Mutating a minibinder against a Hibiscus protein

The target was the serine/threonine specific protein phosphatases domain-containing protein from Hibiscus.

Target sequence: MPSPTHLVSILTILFLSPPLVSADKKLVVKVCNDDAIKDHEECVKTLSDAKSMAAKNVNQLVGVAMKEGAAKAKETLNFIEEMMKKPNSPAALTALKTCAKVYRYCIDEFKMVGPELKEDAMSANYDVALISPEVENCVKALQAAKLFIPELVKGNHELYYYASLGYGMTVKLS

Starting minibinder: MPRPLPTEEIRAADKAILRRLRDAPPDALDYFREYLRARLEGRDVEEFAAALARAVGDPGRLVELIVEVREVASR

Structure prediction before any mutation:
Amino acid sequence: MPSPTHLVSILTILFLSPPLVSADKKLVVKVCNDDAIKDHEECVKTLSDAKSMAAKNVNQLVGVAMKEGAAKAKETLNFIEEMMKKPNSPAALTALKTCAKVYRYCIDEFKMVGPELKEDAMSANYDVALISPEVENCVKALQAAKLFIPELVKGNHELYYYASLGYGMTVKLS
Amino acid sequence: MPRPLPTEEIRAADKAILRRLRDAPPDALDYFREYLRARLEGRDVEEFAAALARAVGDPGRLVELIVEVREVASR
């Protein structure tokens, strides 16, 4: 009989062989390891969902990531709009209206990155770079009104994160 | 007060410059992207936008301006 040691060695070699990374997982790792990506580990975590793993090329992966950014932004916009329905001081309402305008812009821009990338990668990269400065307008409006709203702090961080991710994923495609 | 987005004219000019730089040495493209970042961050480089837009049709002049602006933007 093959010795128990021999069978273990064969199984150990097969088990120690690196698992085959699927084409979509190999793509995510390659994209997230690029030096244009600020946080490699967070990038992999973001792009490990089923839709991202189904992407077959960088353009599709960007489109999935940007749609996720738009969806997160929509959740926060819904929250802002619900807050605006409640009694607010004039200063608070002004800040919430500014943030709602910012979020509508960011949602539209995130949604357009994928389609725009197919036509002109430099235009897509340029346009996604406009998101973070626009988010700063919401941040400053909240500061001016002396409003601390944890859901907006989280939402603004998500906008910055997805904008930075979109920028890094597209900057070398042109 | 909120900092406005670049106007449509400025954005169109920026994209035209990027396309012009596609075939230029990579340093010129990198320098122009540094300028764009500086302008979006509110650094004192906005005065160069009109000169850069006027230089789109003159690749040699465009590269010279980008090198000059990069020195300012790196401060």
């Amino acid at each position: 009989m093959p010795s128990p040691t021999h069978l273990v060695s064969i199984l150990t070699i097969l088990f120690l062989s690196p698992p085959l990374v699927s084409a979509d997982k190999k793509l995510v790792v390659k994209v997230c390891n690029d030096d244009a990506i600020k946080d490699h580990e967070e990038c992999v975590k973001t792009l490990s969902d089923a839709k991202s793993m189904a992407a077959k090329n960088v353009n599709q992966l960007v489109g999935v990531a940007m749609k996720e950014g738009a969806a997160k932004a929509k959740e926060t916009l819904n929250f802002i709009e619900e807050m605006m329905k409640k009694p607010n001081s004039p200063a608070a309402l002004t800040a919430l209206k500014t943030c709602a305008k910012v979020y509508r812009y960011c949602i539209d821009e995130f949604k357009m990155v994928g389609p725009e990338l197919k036509e002109d990668a430099m235009s897509a990269n340029y346009d996604v770079a406009l998101i973070s400065p626009e988010v700063e307008n919401c941040v400053k409006a909240l500061q001016a009104a002396k409003l601390f709203i944890p859901e907006l702090v989280k939402g603004n961080h998500e906008l910055y994160y997805y904008a930075s991710l979109g920028y890094g994923m597209t900057v070398k495609l042109s | 007060m909120p900092r406005p987005l670049p106007t449509e004219e400025i954005r169109a000019a920026d994209k035209a410059i990027l396309r012009r730089l596609r075939d230029a040495p990579p340093d010129a493209l990198d320098y122009f992207r540094e300028y764009l970042r500086a302008r979006l961050e509110g650094r004192d480089v906005e005065e160069f936008a009109a000169a850069l837009a006027r230089a789109v049709g003159d690749p040699g002049r465009l590269v010279e301006l980008i090198v000059e602006v990069r020195e300012v933007a790196s401060r």

None of these binders was made or assayed, so every structure and binding effect described here is a prediction.

The first candidate was Met1Val + Pro2Ile + Tyr31Ala. Pro2, in the binder's N-terminal loop, rested on target Asn137, while Met1 and Tyr31 had no lasting contacts. The predicted effect was positive, and this candidate replaced the starting design as the reference, the basis for further mutation and comparison. Ile2 stayed on Asn137, and Val1 grazed target Asn137 and Lys140. The binder shifted, bringing its Pro6 onto target Tyr105 and its Arg11 into a salt bridge with target Glu109, while helix 2 lost some contacts. The new seating may explain the gain, but no single mutation could be credited.

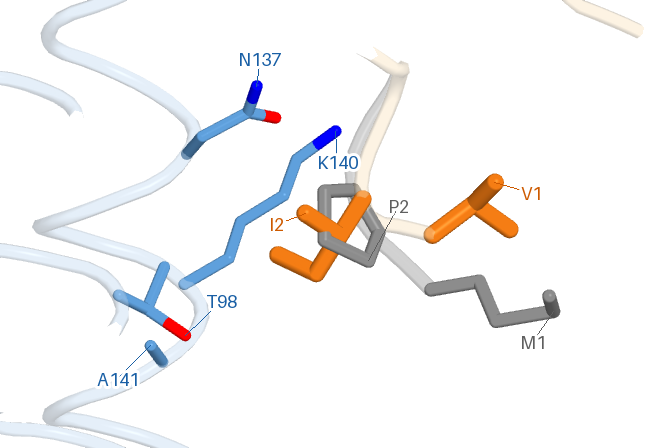
Pro2Ile and Met1Val near target Asn137, Lys140 and Ala141, with old side chains gray, new ones orange and target residues blue. These views use one predicted model apiece and draw its polar contacts as dashes; the description keeps to bonds found in a majority of the models.

Val1Trp + Asp14Ile + Leu18Tyr altered the lightly engaged terminus and helix 1, where Asp14 hydrogen-bonded to target Tyr126 and Leu18 lay against target Met122 and Tyr126. The predicted effect was strongly negative. No reliable binding arrangement emerged. Isoleucine cannot replace the aspartate's hydrogen bond, and tyrosine may have been too large for the leucine site.

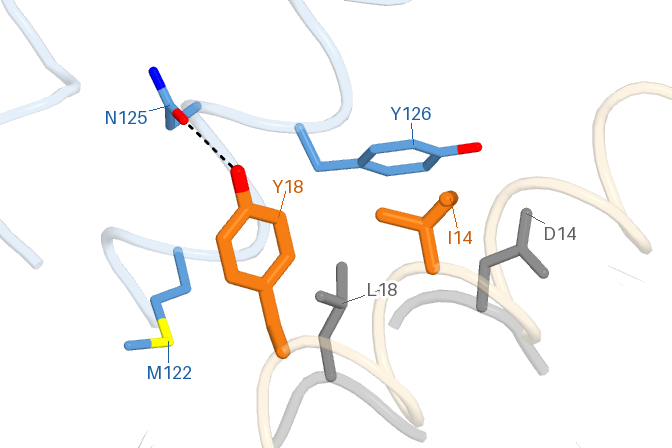
Leu18Tyr and Asp14Ile beside target Met122, Asn125 and Tyr126.

Glu8Lys + Arg11Glu + Leu18Ser lay wholly in helix 1. Glu8 had no steady partner, Arg11 met target Glu109, Tyr126 and Leu130, and Leu18 covered target Met122 and Tyr126. This combination had a large negative predicted effect, and the binder could not be placed with confidence. Repulsion from Glu109 and the loss of leucine's nonpolar surface were both plausible causes.

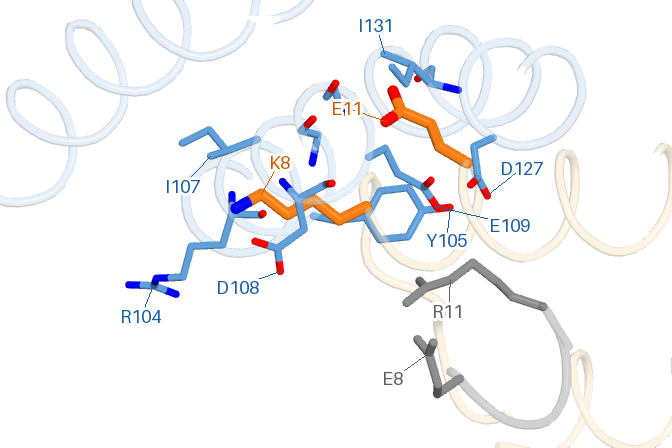
Arg11Glu and Glu8Lys overlaid on the reference pose, near target Tyr105, Glu109 and Asp127.

Next came Arg3Gln + Arg11Leu + Pro59Asp. Arg3 engaged target Pro133, Glu134 and Asn137, Arg11 paired with target Glu109, and Pro59 in helix 4 sat against target Met122 and Ser174. The prediction was sharply negative, with no dependable pose. Removing salt bridges while putting a charge beside a methionine may have been responsible.

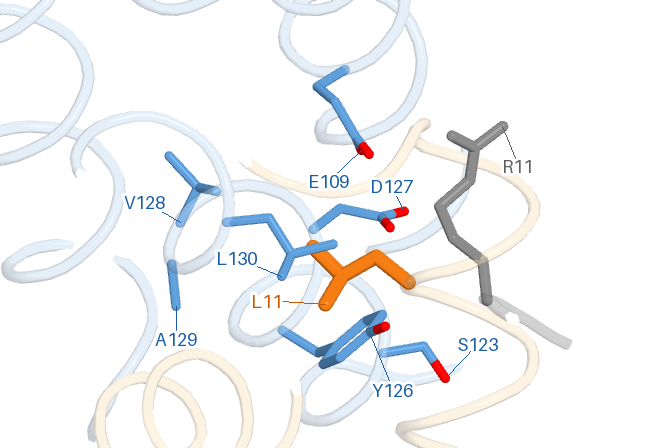
Arg11Leu overlaid on the reference pose, among target Glu109, Tyr126 and Leu130.

In Lys15Arg + Ile66Leu, the original lysine formed salt bridges with target Glu116 and Asp127, and both original residues touched target Tyr126. The predicted effect was strongly negative. Arg15 kept the salt bridges and Leu66 still met Tyr126, but binder positions 11 and 15 lost their packing against that ring. Helix 4 gained contacts, however, so the size of the penalty was not well explained.

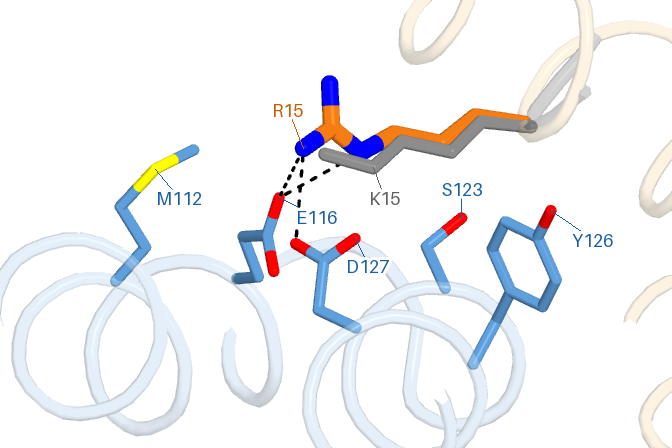
Lys15Arg with target Glu116, Ser123, Tyr126 and Asp127.

Arg3Met + Glu8Asp + Ile10Val replaced the arginine that hydrogen-bonded to the backbone of target Pro133 and paired with target Glu134. Glu8 was unengaged, and Ile10 only brushed target Tyr126. Here the predicted effect was negative. Met3 retained just the backbone hydrogen bond to target Asn137, and Asp8 and Val10 made no steady contact, making the lost arginine interactions the likeliest cause.

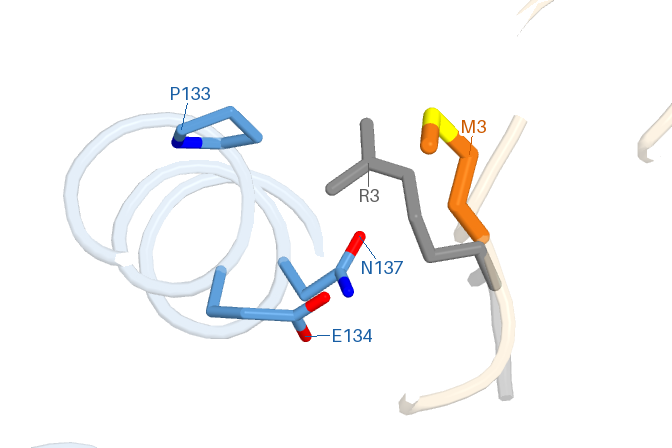
Arg3Met beside target Pro133, Glu134 and Asn137.

Asp14Val + Lys15Arg changed neighbors that both touched target Tyr126, the aspartate also through a hydrogen bond. A large negative effect was predicted, and the binder's position became uncertain. Valine could not supply that bond, although Lys15Arg had already appeared in an unfavorable candidate and might have contributed.

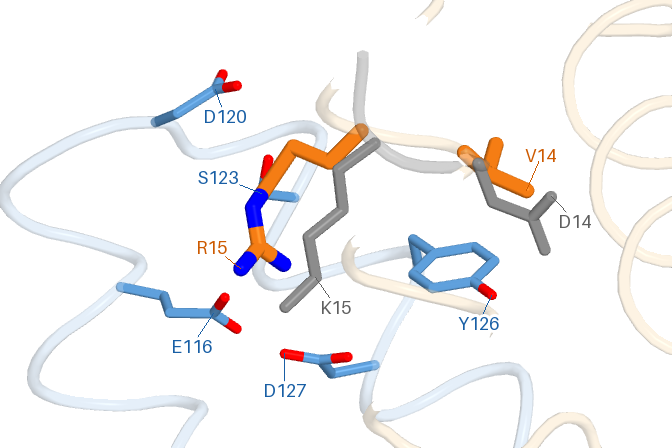
Lys15Arg and Asp14Val overlaid on the reference pose, near target Glu116, Tyr126 and Asp127.

Ile10Asp + Arg11His acted where Ile10 skimmed target Tyr126 and Arg11 reached target Glu109, Tyr126 and Leu130. The predicted effect was positive, and both mutations entered the reference. Asp10 remained peripheral. His11 gave up the salt bridge but hydrogen-bonded to target Tyr105 and nestled among Tyr105, Tyr126 and Leu130, while binder Arg19 lost its salt bridge with target Asp120. A polar ring may suit this largely aromatic patch, though its contribution was not separated from that of Asp10.

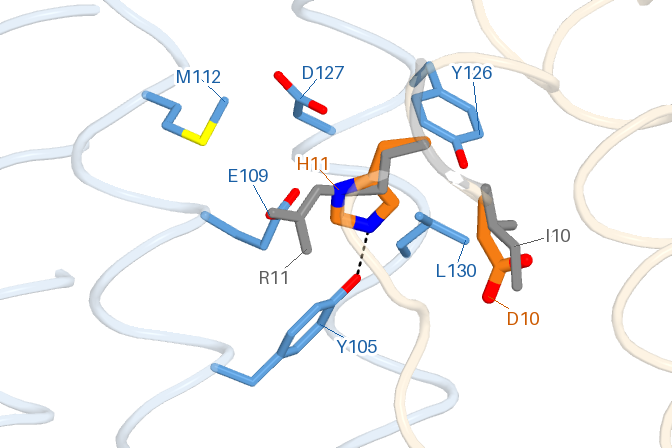
Arg11His and Ile10Asp with target Tyr105, Glu109, Tyr126 and Leu130.

The next candidate was Lys15Leu + Leu18Trp + Pro59Trp. Lys15 paired with target Asp127, while Leu18 and Pro59 both leaned on target Met122. Its predicted effect was strongly negative, leaving no trustworthy model of the complex. Two tryptophans may have crowded Met122, and leucine offered no charge to complement Asp127.

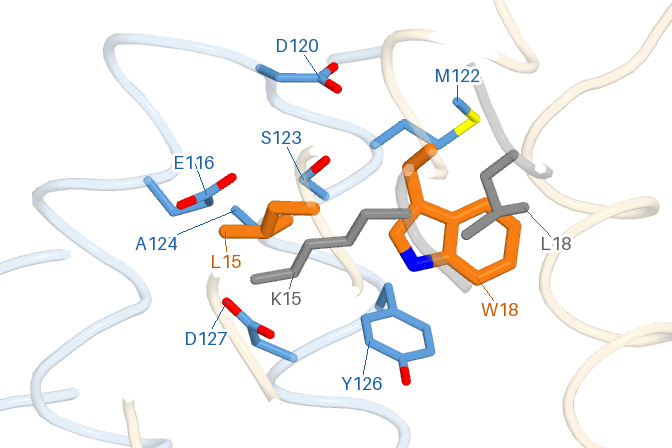
Lys15Leu and Leu18Trp overlaid on the reference pose, near target Met122, Tyr126 and Asp127.

His11Arg + Pro59Leu + Glu64Asp involved the histidine's hydrogen bond to target Tyr105, the proline's contacts with target Met122 and Ser174, and the glutamate's hydrogen bond to target Tyr167. The prediction was heavily negative. The binder moved, Arg11 touched only target Tyr126, and neither Leu59 nor Asp64 held a steady contact. Helix 4 had probably lost its footing, with aspartate perhaps too short to reach Tyr167.

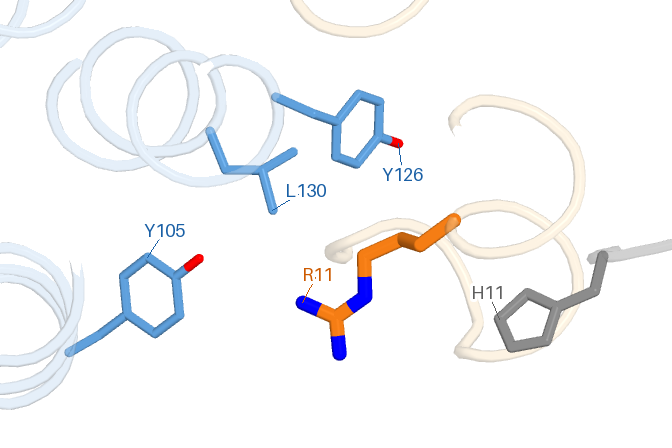
His11Arg near target Tyr105, Tyr126 and Leu130, with the reference binder overlaid on the candidate's pose.

In Asp14Asn + Arg19Lys + Arg70Lys, the aspartate hydrogen-bonded to target Tyr126, whereas both arginines made only glancing contacts. The predicted effect was large and negative. No convincing pose was found. As the most engaged of the three, Asp14 was the leading suspect, suggesting that even a similarly shaped amide might not replace its carboxylate.

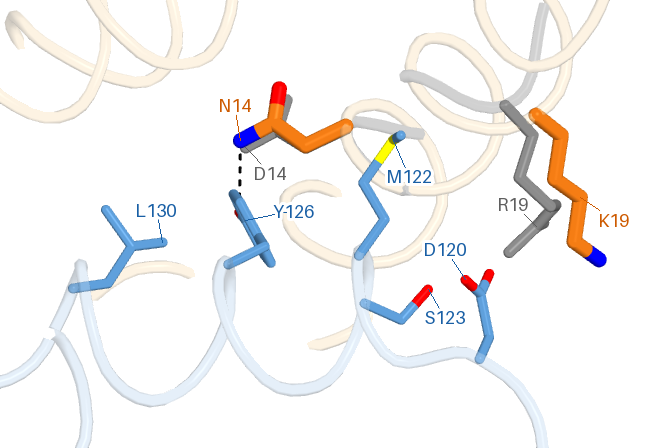
Asp14Asn and Arg19Lys with target Asp120, Met122, Ser123 and Tyr126.

Arg3Ser + Pro4Ile returned to the N-terminal loop, where Arg3 contacted target Pro133, Glu134 and Asn137 and Pro4 had no regular partner. The predicted effect proved strongly negative. Ser3 barely reached Glu134 and Asn137, Ile4 stayed unengaged, and the binder shifted, with its Leu5 leaving target Lys101 and its Pro6 leaving target Tyr105. The loop may have needed arginine's reach, proline's stiffness or both.

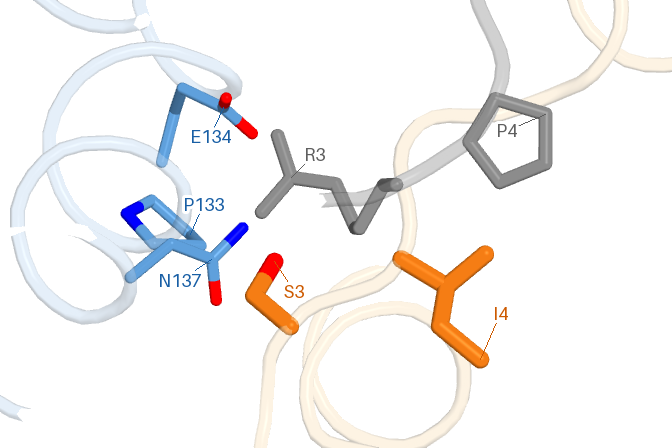
Arg3Ser and Pro4Ile near target Pro133, Glu134 and Asn137, with the reference binder overlaid on the candidate's pose.

His11Arg + Glu64Gln + Val72Arg followed. His11 and Glu64 hydrogen-bonded to target Tyr105 and Tyr167, respectively, and Val72 had no steady contact. The predicted effect was positive, making this the new reference. Arg11 kept the bond to Tyr105 and lay against target Tyr126 and Leu130, and binder Pro6 added a backbone hydrogen bond to Tyr105. Gln64 preserved the bond to Tyr167 and also rested against that residue, while Arg72 stayed free. A neutral amide with glutamate's reach may fit better beside the tyrosine. The result also suggested that His11Arg alone had not caused the earlier loss with Pro59Leu + Glu64Asp.

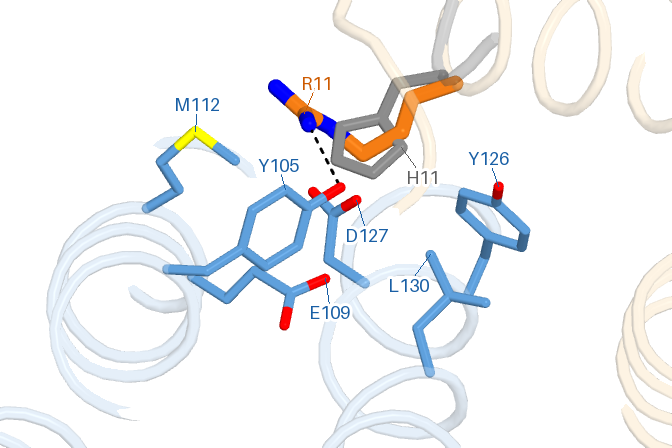
His11Arg among target Tyr105, Glu109, Tyr126 and Leu130.

In Arg11Trp + Arg22Val + Pro59Val, the original Arg11 bonded to target Tyr105, Arg22 paired with target Asp120, and both Arg22 and Pro59 touched target Met122. A strongly negative effect was predicted, without a credible pose. Excess bulk at position 11, the missing salt bridge or the loss of proline could each have contributed.

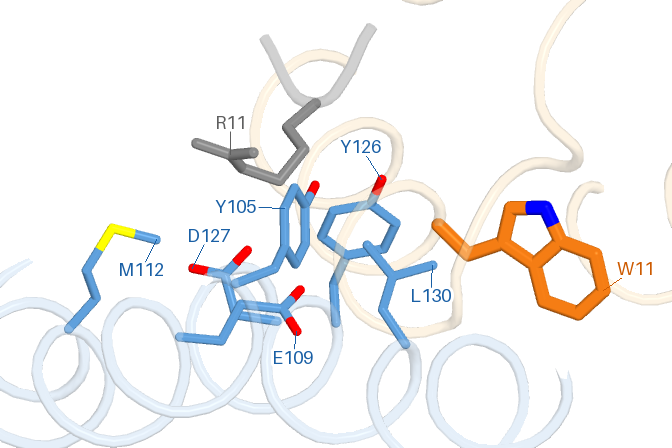
Arg11Trp overlaid on the reference pose, near target Tyr105, Tyr126 and Leu130.

Ala38Arg + Leu52Val changed residues in helices 2 and 3 that had no lasting target contact. The predicted effect was essentially neutral, and the reference was kept. The new side chains were equally unengaged, which probably explained the result.

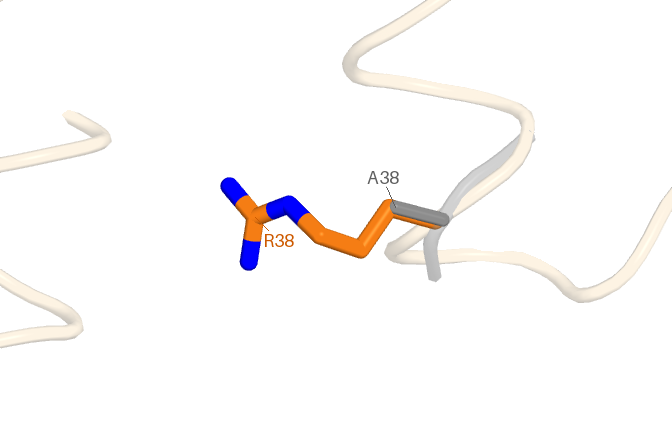
Ala38Arg, with no target residue near enough to be drawn.

Ala38Arg + Asp44Glu + Leu52Val combined that pair with another helix 3 position outside the interface. The prediction showed little change, so the reference stood. None of the new residues engaged the target, and an added contact between binder Val67 and target Tyr126 brought no evident benefit.

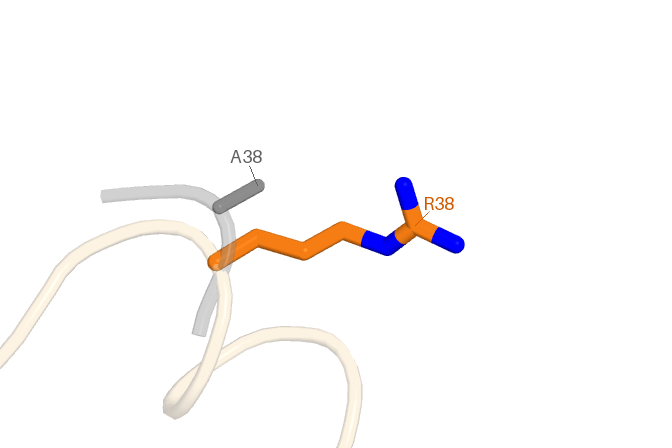
Ala38Arg in the triple mutant, with no target residue within drawing range.

The best design overall carried Met1Val + Pro2Ile + Ile10Asp + Tyr31Ala + Glu64Gln + Val72Arg, position 11 having returned to arginine. Relative to the start, the predicted effect was strongly positive, and the interface was modelled with confidence.

Final sequence: VIRPLPTEEDRAADKAILRRLRDAPPDALDAFREYLRARLEGRDVEEFAAALARAVGDPGRLVQLIVEVRERASR

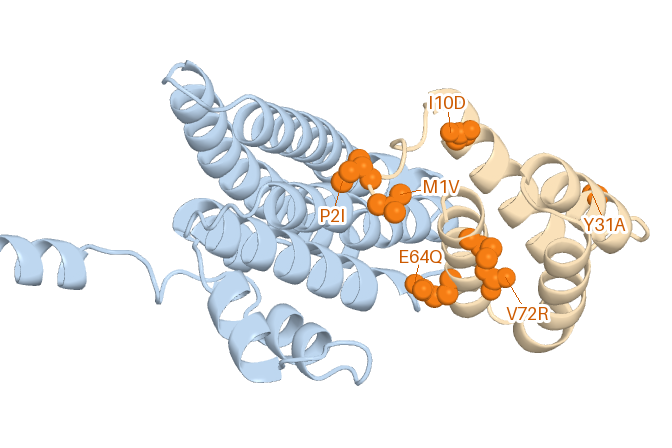
The final complex, with the target pale blue, the binder pale orange and side chains that differ from the start as orange spheres.

The predictions favored a binder whose helix 1 gathered around target Tyr126 and Met122. That meant arginine or histidine at position 11 to hydrogen-bond to target Tyr105, aspartate at 14 for Tyr126, lysine at 15 for target Glu116 and Asp127, a medium-sized nonpolar leucine at 18, and arginine at 22 for target Asp120. In the N-terminal loop they favored Ile2 and Arg3 along target Pro133 to Ala141, with nonpolar Leu5 and Pro6 against Tyr105. In helix 4 they favored Pro59 beside Met122 and a side chain at 64 long enough to hydrogen-bond to target Tyr167, glutamine in the best design.

The predictions disfavored every candidate that replaced binder Arg3, Asp14, Lys15, Leu18 or Pro59, including those with conservative swaps or larger aromatic rings, whereas the mutations at positions 38, 44 and 52 made little difference. Because mutations always came in groups, these preferences at individual positions remained inferences.